Nanobody mutants against a NADAR family protein

The target is a NADAR family protein from a Chloroflexota bacterium.

Target sequence: METTIYEFQGLYRYLSNFYPLRFPITDEYGISYPTVEHAFQAAKTLDRGRRADISNRKTPSEAKKLGRTLSLRPDWEDVKVELMYGFLTQKFVLNEDLRIKLCATGSAQLIEGNTWGDRFWGICNGTGLNILGECLMAIREGFRYGTTRRRYSREDLRLSK

Starting nanobody, numbered sequentially along the chain: QVQLVESGGGLVQAGGSLRLSCAASERLPFVLAMGWFRQAPGKEREFVAAIRWISDKTDYADSVKGRFTISRDNNKNTISLQMNSLKPEDTAVYYCAALTLRFSPGDPSAYDHWGQGTQVTVSS

Here is the predicted structure of the unmutated complex.
């Protein structure tokens, strides 16, 4: 297995926030999203109607474009990492095939490499915080403890409802 | 079933210090934050402090800022609360709590794991 995965393309496309989810994820209002990108963009606002609009975009690119037009909730910069982590947790808990692939990366470093200058969530031209990769590695680690003792379920994460 | 277990409570004179600790009986699978709440007799449970697992940011109630410090163990799922310059108003049962899905650190209903509590009594 590789010691570092440098981008979420090809064989690793399933690590991308744009990857379509067989089992959708939800927000606190119960609105369902077909990708992490939809959920993340919708979370920029507390307005249920605007979230529904974003959830109804057919592609994550359209969701991102609509998300850029939002008036941001006042605490957005303070909470965006924790919101991303929660959505990513749902993604891999609810989508077993993706969970198996994530766990199969073992202890490899996961880097969201990009060419569009995102140095907060990923790395561009060798620099960045790679917060998306850090979230994914933390989620992978959470499954390691469960797979050695018991299988995780929706009840373990209060997602069964 | 994961249990959170607090330790370090007790009786202390005003102006003194205590250190609370909280450990999980088993490793929690996914943690967004862990924190402390307190409840004095006849009052509602109130937020004290939280530490976020991914960003390492800390959140404090205004009444404890500058006096209390929350920290976590590098092994994850274990936190401590250093309480300095204690006042009689800090007297309460202190509860450790963890949230794993929906991030709202000041809202007790968002926390899905709770300890049984430890008594802190600050005498005047």
């Amino acid at each position: 297995m590789e010691t570092t995965i440098y981008e979420f393309q090809g064989l690793y496309r399933y690590l991308s926030n744009f990857y379509p989810l067989r089992f959708p994820i939800t927000d606190e209002y119960g609105i369902s999203y077909p990708t992490v990108e939809h959920a993340f963009q919708a979370a920029k606002t507390l307005d249920r109607g605007r979230r529904a609009d974003i959830s109804n975009r057919k592609t994550p690119s359209e969701a991102k474009k609509l998300g850029r037009t939002l008036s941001l909730r006042p605490d957005w910069e303070d909470v965006k990492v924790e919101l991303m982590y929660g959505f990513l947790t749902q993604k891999f808990v609810l989508n077993e095939d993706l969970r198996i692939k994530l766990c199969a990366t073992g202890s490899a470093q996961l880097i969201e490499g990009n060419t569009w200058g995102d140095r907060f969530w990923g790395i561009c031209n060798g620099t960045g915080l790679n917060i998306l990769g850090e979230c994914l590695m933390a989620i992978r680690e959470g499954f390691r403890y469960g797979t050695t003792r018991r299988r995780y379920s929706r009840e373990d994460l209060r997602l069964s409802k | 079933q994961v249990q959170l277990v607090e330790s370090g409570g007790g009786l202390v004179q005003a102006g003194g210090s205590l250190r609370l600790s909280c450990a999980a009986s088993e490793r929690l699978p996914f943690v967004l934050a862990m924190g402390w709440f307190r409840q004095a007799p006849g009052k509602e449970r109130e937020f004290v402090a939280a530490i976020r697992w991914i960003s390492d940011k800390t959140d404090y109630a205004d009444s404890v800022k500058g006096r209390f410090t929350i920290s976590r163990d590098n092994n994850k799922n274990t936190i401590s609360l250093q309480m300095n310059s204690l006042k009689p108003e800090d007297t309460a049962v202190y509860y450790c709590a963890a949230l794993t899905l929906r991030f709202s650190p000041g809202d007790p209903s968002a926390y899905d794991h709770w300890g049984q509590g430890t008594q802190v009594t600050v005498s005047s």

All structures and changes in binding are computational predictions, unconfirmed by measurement.

The first mutant changes the binder's proline 29 to valine in CDR1, where the proline rests against target Tyr152. Predicted affinity is retained from the starting design, which remains the working design. Valine lies against target Gly142 and Tyr145 instead, and binder Phe30 loses target Val93, apparently an even trade.

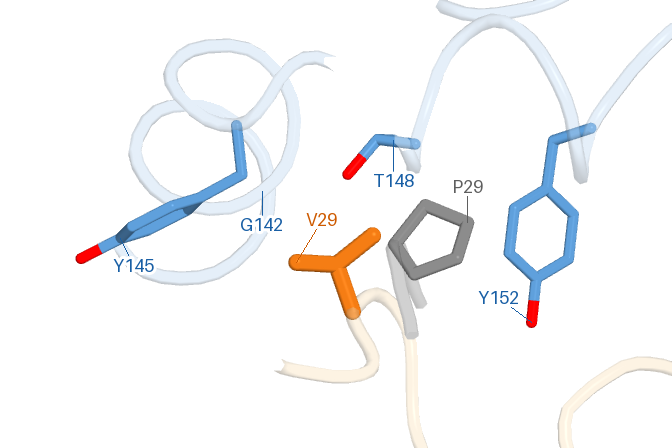
Proline 29 to valine near target Gly142, Tyr145 and Tyr152, with the old side chain gray, the new one orange and target residues blue. Each close-up shows one of several predicted models, with close polar atoms joined by dashes; the discussion ignores those that don't recur across predictions.

In CDR3, serine 109, which grazes target Arg158, is changed to tryptophan. With this mutation, binding is expected to stay flat, and serine is kept. Tryptophan finds no stable partner. The binder shifts, gaining contacts with target Thr26, Gly86 and Gln90 while losing one with Val81, to no evident net benefit.

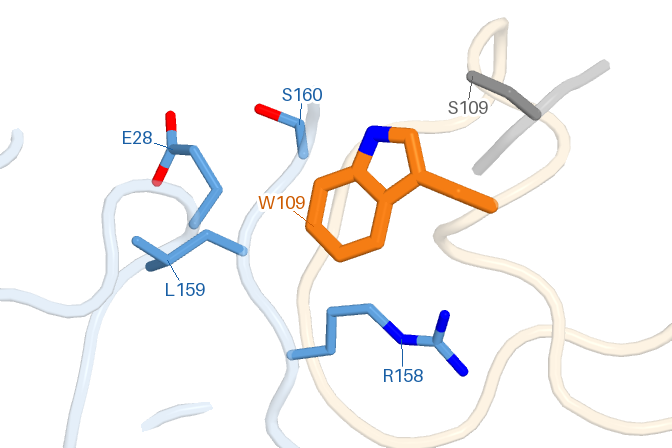
Serine 109 to tryptophan near target Glu28, Arg158 and Leu159.

Serine 55 to threonine alters a CDR2 residue that hydrogen-bonds to target Glu82. The mutation boosts predicted affinity and enters the working design. Threonine preserves the hydrogen bond and also touches target Val81, so its extra methyl group probably adds nonpolar packing without sacrificing the hydroxyl.

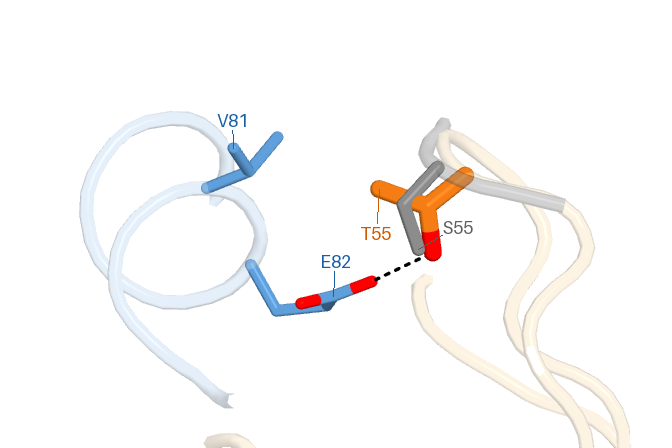
Serine 55 to threonine beside target Val81 and Glu82.

Aspartate 112 in CDR3, now only brushing target Arg158, is changed to tryptophan. This seems to leave modelled affinity intact and is not adopted. The ring settles against target Asp156 and Leu157, but packing there appears to be worth little.

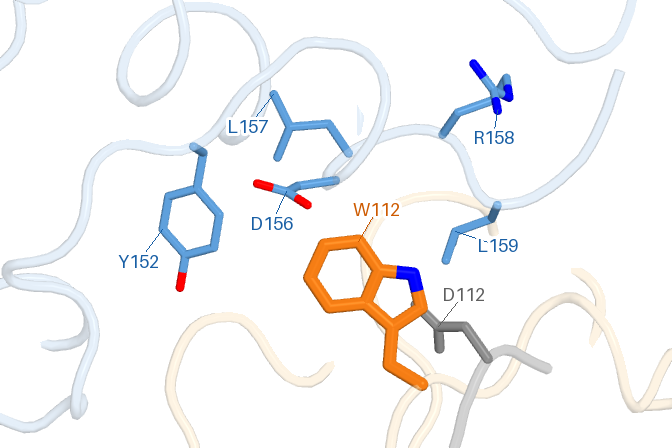
Aspartate 112 to tryptophan near target Asp156, Leu157 and Arg158.

Arginine 27 to lysine replaces a CDR1 side chain lying against target Tyr145. Predicted affinity matches that of the working design, which keeps arginine. Lysine makes the same contact, suggesting that either long, basic side chain can cover this ring.

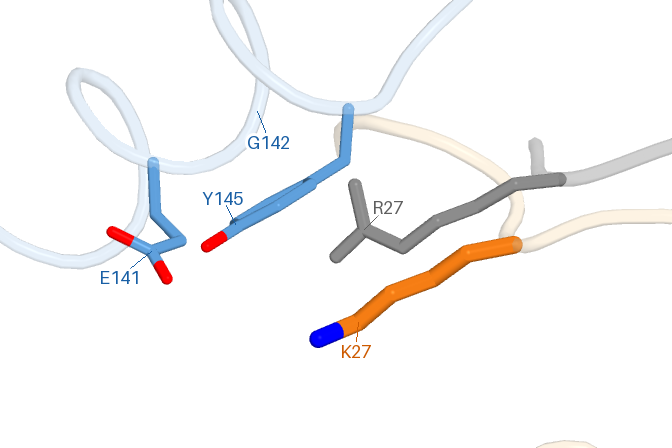
Arginine 27 to lysine near target Gly142 and Tyr145.

The same exchange in CDR3, arginine 102 to lysine, affects a residue that hydrogen-bonds to target Thr26 and the Asp27 backbone and leans on Glu28. If it is applied, binding is predicted to go down, so arginine stays. Lysine holds no lasting contact, and binder Leu32 loses target Glu82. Positive charge alone seems insufficient without the flat guanidinium group and its spread of hydrogen-bond donors.

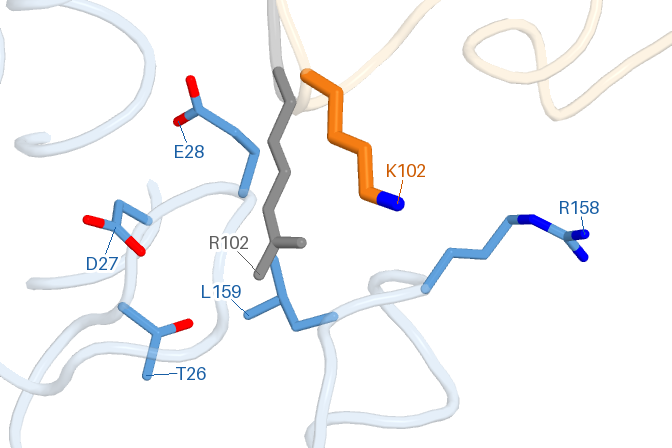
Arginine 102 to lysine beside target Thr26, Asp27 and Glu28.

Alanine 110 in CDR3, which has no consistent contact with the target, is changed to arginine. The mutation raises computed affinity and is carried forward. The new arginine only skims target Glu28 and Arg158, while binder Arg102 gains a hydrogen bond to the target's Thr26 backbone. The benefit may therefore be indirect, or reflect attraction to the acidic surface nearby.

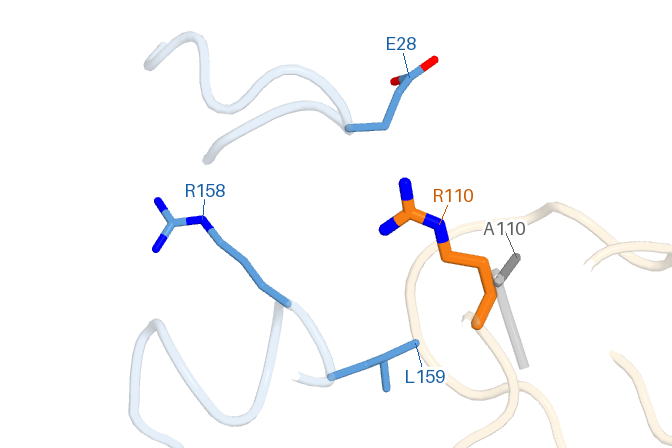
Alanine 110 to arginine near target Glu28, Arg158 and Leu159.

Arginine 102 to glutamate reverses the charge of the binder residue that hydrogen-bonds to target Thr26 and Asp27 and rests on Asp27 and Glu28. This seems to diminish predicted affinity sharply and is discarded. Glutamate makes only glancing contact with target Glu28 and Leu159. It cannot donate the lost hydrogen bonds, and the acidic residues probably repel it.

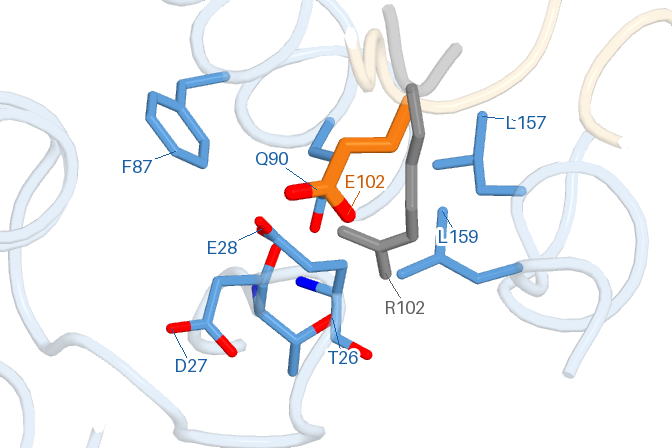
Arginine 102 to glutamate near target Thr26, Asp27, Glu28 and Leu159.

Phenylalanine 30 to leucine changes a CDR1 residue nestled among target Thr89, Val93, Ile139, Gly142, Phe143 and Tyr152. Predicted affinity falls far below that of the working design, which keeps phenylalanine. The mutant cannot be placed reliably on the target, so no contacts explain the loss. Hydrophobicity alone is apparently not enough at this site.

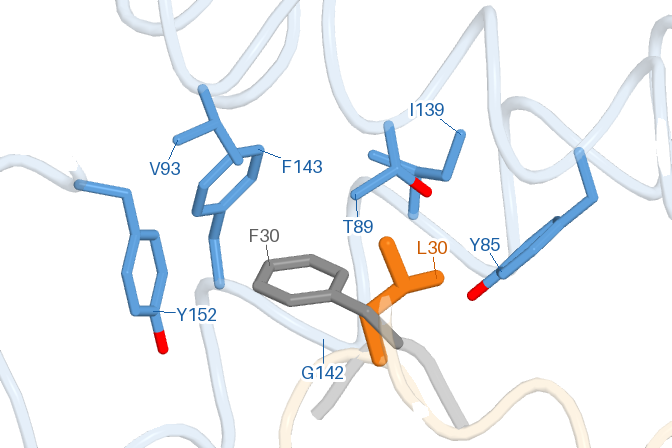
Phenylalanine 30 to leucine, laid onto the earlier design's pose, among target Thr89, Val93, Ile139, Phe143 and Tyr152.

In CDR2, isoleucine 54, which sits against target Val81 and Tyr85, is changed to threonine. With this mutation, binding is expected to drop steeply, and isoleucine stays. The position of the binder becomes uncertain. A shorter, polar side chain plausibly covers this nonpolar patch poorly.

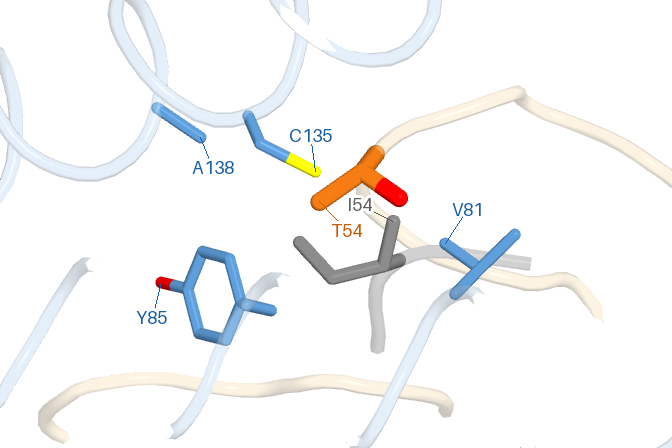
Isoleucine 54 to threonine near target Val81, Tyr85 and Cys135.

Arginine 52 to histidine replaces a CDR2 residue that forms salt bridges with target Asp78 and Glu82 and hydrogen-bonds to the Asp78 backbone. The mutation severely compromises predicted affinity and is set aside. No dependable binding arrangement emerges. Histidine, shorter and mostly uncharged, is unlikely to span both carboxylates.

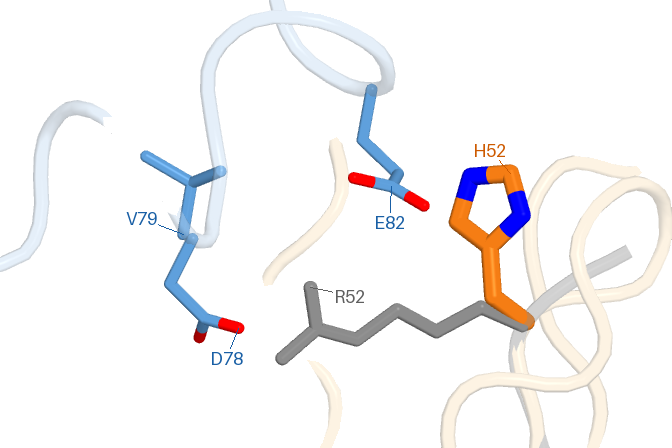
Arginine 52 to histidine, laid onto the earlier design's pose, near target Asp78, Val79 and Glu82.

Lysine 57 in CDR2, which engages target Asp78 through a salt bridge and a backbone hydrogen bond, is changed to arginine. This seems to weaken modelled affinity greatly, and lysine is retained. The salt bridge survives, but the backbone bond disappears and the binder moves. Binder Ile54 reaches target Cys135, while Thr55 loses its hydrogen bond to target Glu82, Arg52 its packing there, and Arg102 its bond to the target's Thr26 backbone. The bulkier group probably cannot fit without disturbing its neighbors.

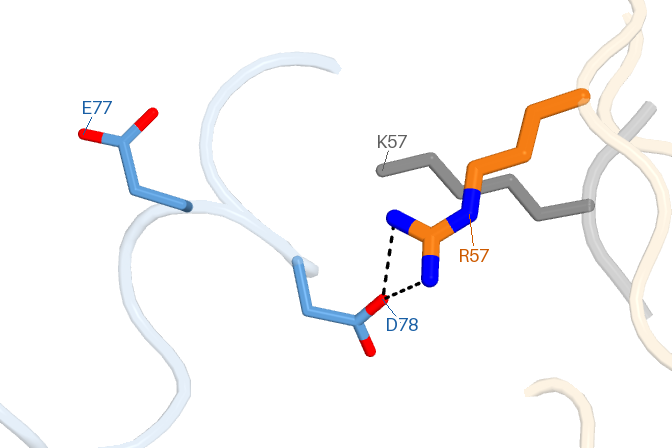
Lysine 57 to arginine beside target Glu77 and Asp78.

Phenylalanine 30 to asparagine puts a small polar residue in place of the binder ring that fills the site around target Val93, Ile139 and Phe143. Predicted affinity is about level with the working design, which is unchanged. Asparagine touches only target Thr89 and Phe143, and the binder repositions, gaining contacts with target Gly86 and Gly146 and losing others with Val81 and Leu157. The shift may compensate, but the contacts do not explain why asparagine is tolerated when leucine is not.

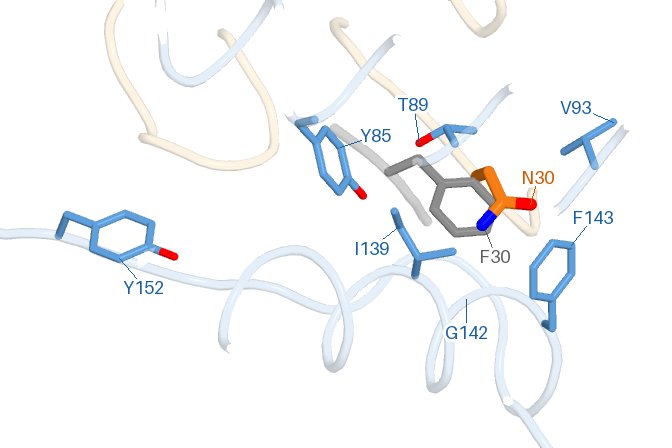
Phenylalanine 30 to asparagine near target Thr89, Ile139 and Phe143.

Serine 109 to threonine modifies a CDR3 residue that now has no regular target partner. If it is applied, computed binding stays flat, so serine remains. The residue gains a backbone hydrogen bond with target Arg158, but as with tryptophan, this peripheral position seems to matter little.

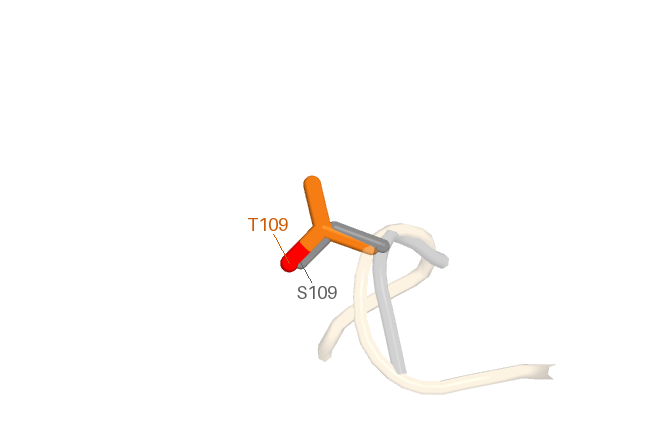
Serine 109 to threonine, with no target residue close enough to be drawn.

Arginine 102, the binder's hydrogen-bonding link to target Thr26 and Asp27 and a neighbor of Glu28, is changed to tyrosine. The mutation improves predicted affinity and joins the working design. Tyrosine gives up the backbone bonds but still hydrogen-bonds to Thr26, and it lies across Thr26, Asp27 and Glu28. Binder Ile54 exchanges target Val81 for Glu82 and Cys135, while Leu32 loses Glu82. A broad, flat side chain with a donor at its tip seems to matter more here than positive charge.

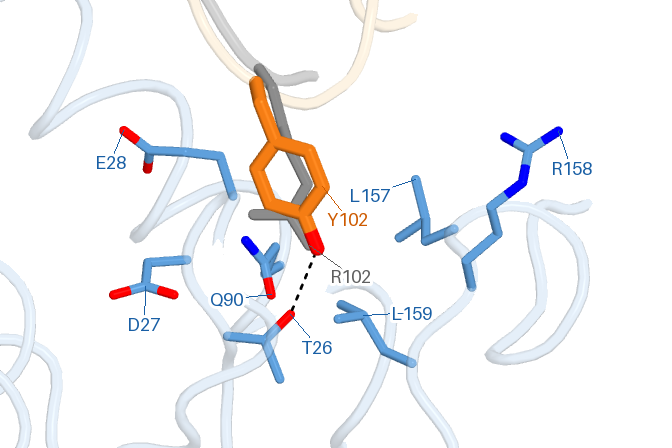
Arginine 102 to tyrosine beside target Thr26, Asp27 and Glu28.

Tyrosine 102 to glutamine replaces the binder ring now covering target Thr26, Asp27 and Glu28. This seems to diminish predicted affinity, and tyrosine stays. Glutamine hydrogen-bonds to the Thr26 and Glu28 backbones and touches Asp27 and Glu28, but no longer packs against Thr26. Binder Arg110 gains target Glu28, while contacts with target Cys135 and Gly146 lapse. Hydrogen bonds apparently cannot replace the ring's surface.

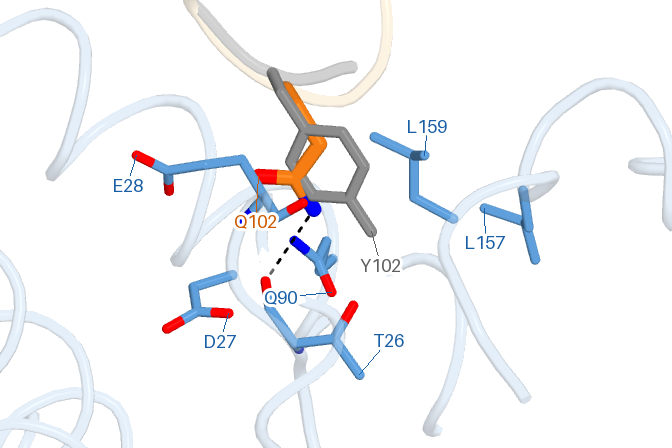
Tyrosine 102 to glutamine beside target Thr26, Asp27 and Glu28.

Tyrosine 102 to leucine removes both the binder ring and its hydroxyl from the same patch. Predicted affinity is much lower than in the working design, so tyrosine is kept. Leucine still meets target Asp27 and Glu28 but loses Thr26, and more distant contacts with target Cys135, Gly142 and Gly146 vanish. A purely nonpolar side chain probably suits this polar surface poorly.

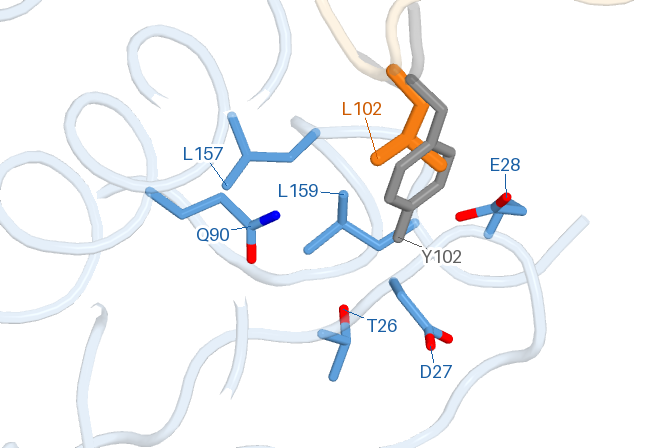
Tyrosine 102 to leucine beside target Thr26, Asp27 and Glu28.

Leucine 101 in CDR3, which rests on target Gln90 and Leu157, is changed to isoleucine. With this mutation, binding is expected to hold steady, and leucine remains. Isoleucine keeps no stable contact and the binder shifts, with Arg110 gaining target Glu28 and Ile54 losing target Cys135. The leucine's contacts therefore seem dispensable or easily offset.

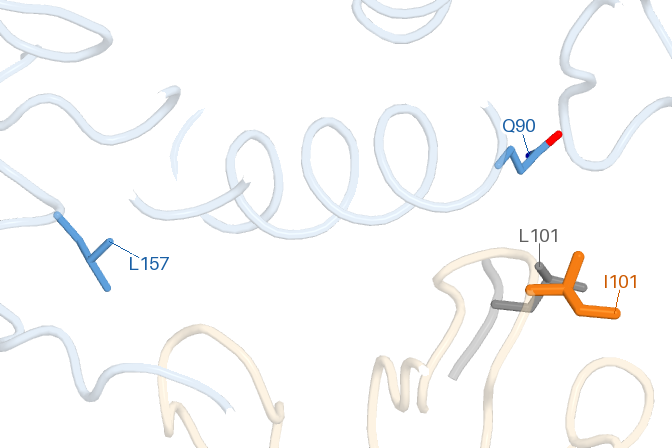
Leucine 101 to isoleucine near target Gln90 and Leu157.

The best design overall combines serine 55 to threonine, alanine 110 to arginine and arginine 102 to tyrosine. It is predicted to bind far better than the starting nanobody, with a confidently modelled interface.

Final sequence: QVQLVESGGGLVQAGGSLRLSCAASERLPFVLAMGWFRQAPGKEREFVAAIRWITDKTDYADSVKGRFTISRDNNKNTISLQMNSLKPEDTAVYYCAALTLYFSPGDPSRYDHWGQGTQVTVSS

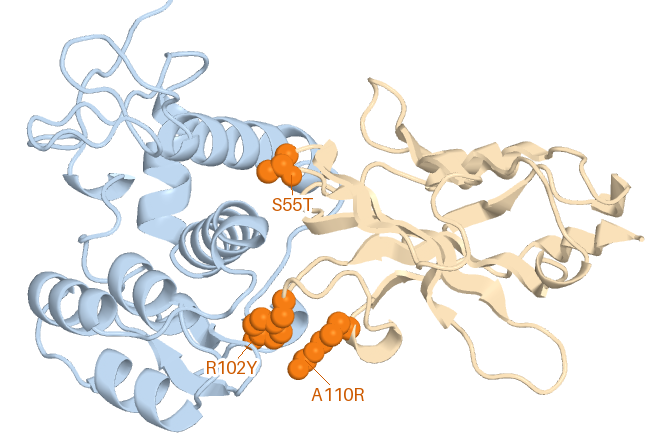
The final complex, with the target pale blue, the binder pale orange and side chains that differ from the start as orange spheres.

The predictions favor a binder that meets the acidic helical face at target Asp78 and Glu82 with precisely fitting basic residues, arginine at 52 and lysine at 57. Beside them, they favor nonpolar isoleucine at 54 against target Tyr85, and threonine at 55 to combine a hydrogen bond to target Glu82 with packing against Val81. Binder position 102 does best with a flat hydrogen-bond donor over target Thr26 to Glu28, tyrosine ahead of arginine, and position 110 prefers arginine to alanine. Phenylalanine at 30 fills the hydrophobic site around target Ile139 and Phe143, although asparagine is tolerated with a shifted pose.

The changes to avoid, by these predictions, are leucine at binder position 30, histidine at 52, threonine at 54, arginine at 57, and glutamate or leucine at 102, where lysine and glutamine also fall short. The substitutions tried at 27, 29, 101, 109 and 112 make little difference to predicted binding, even when they add contacts.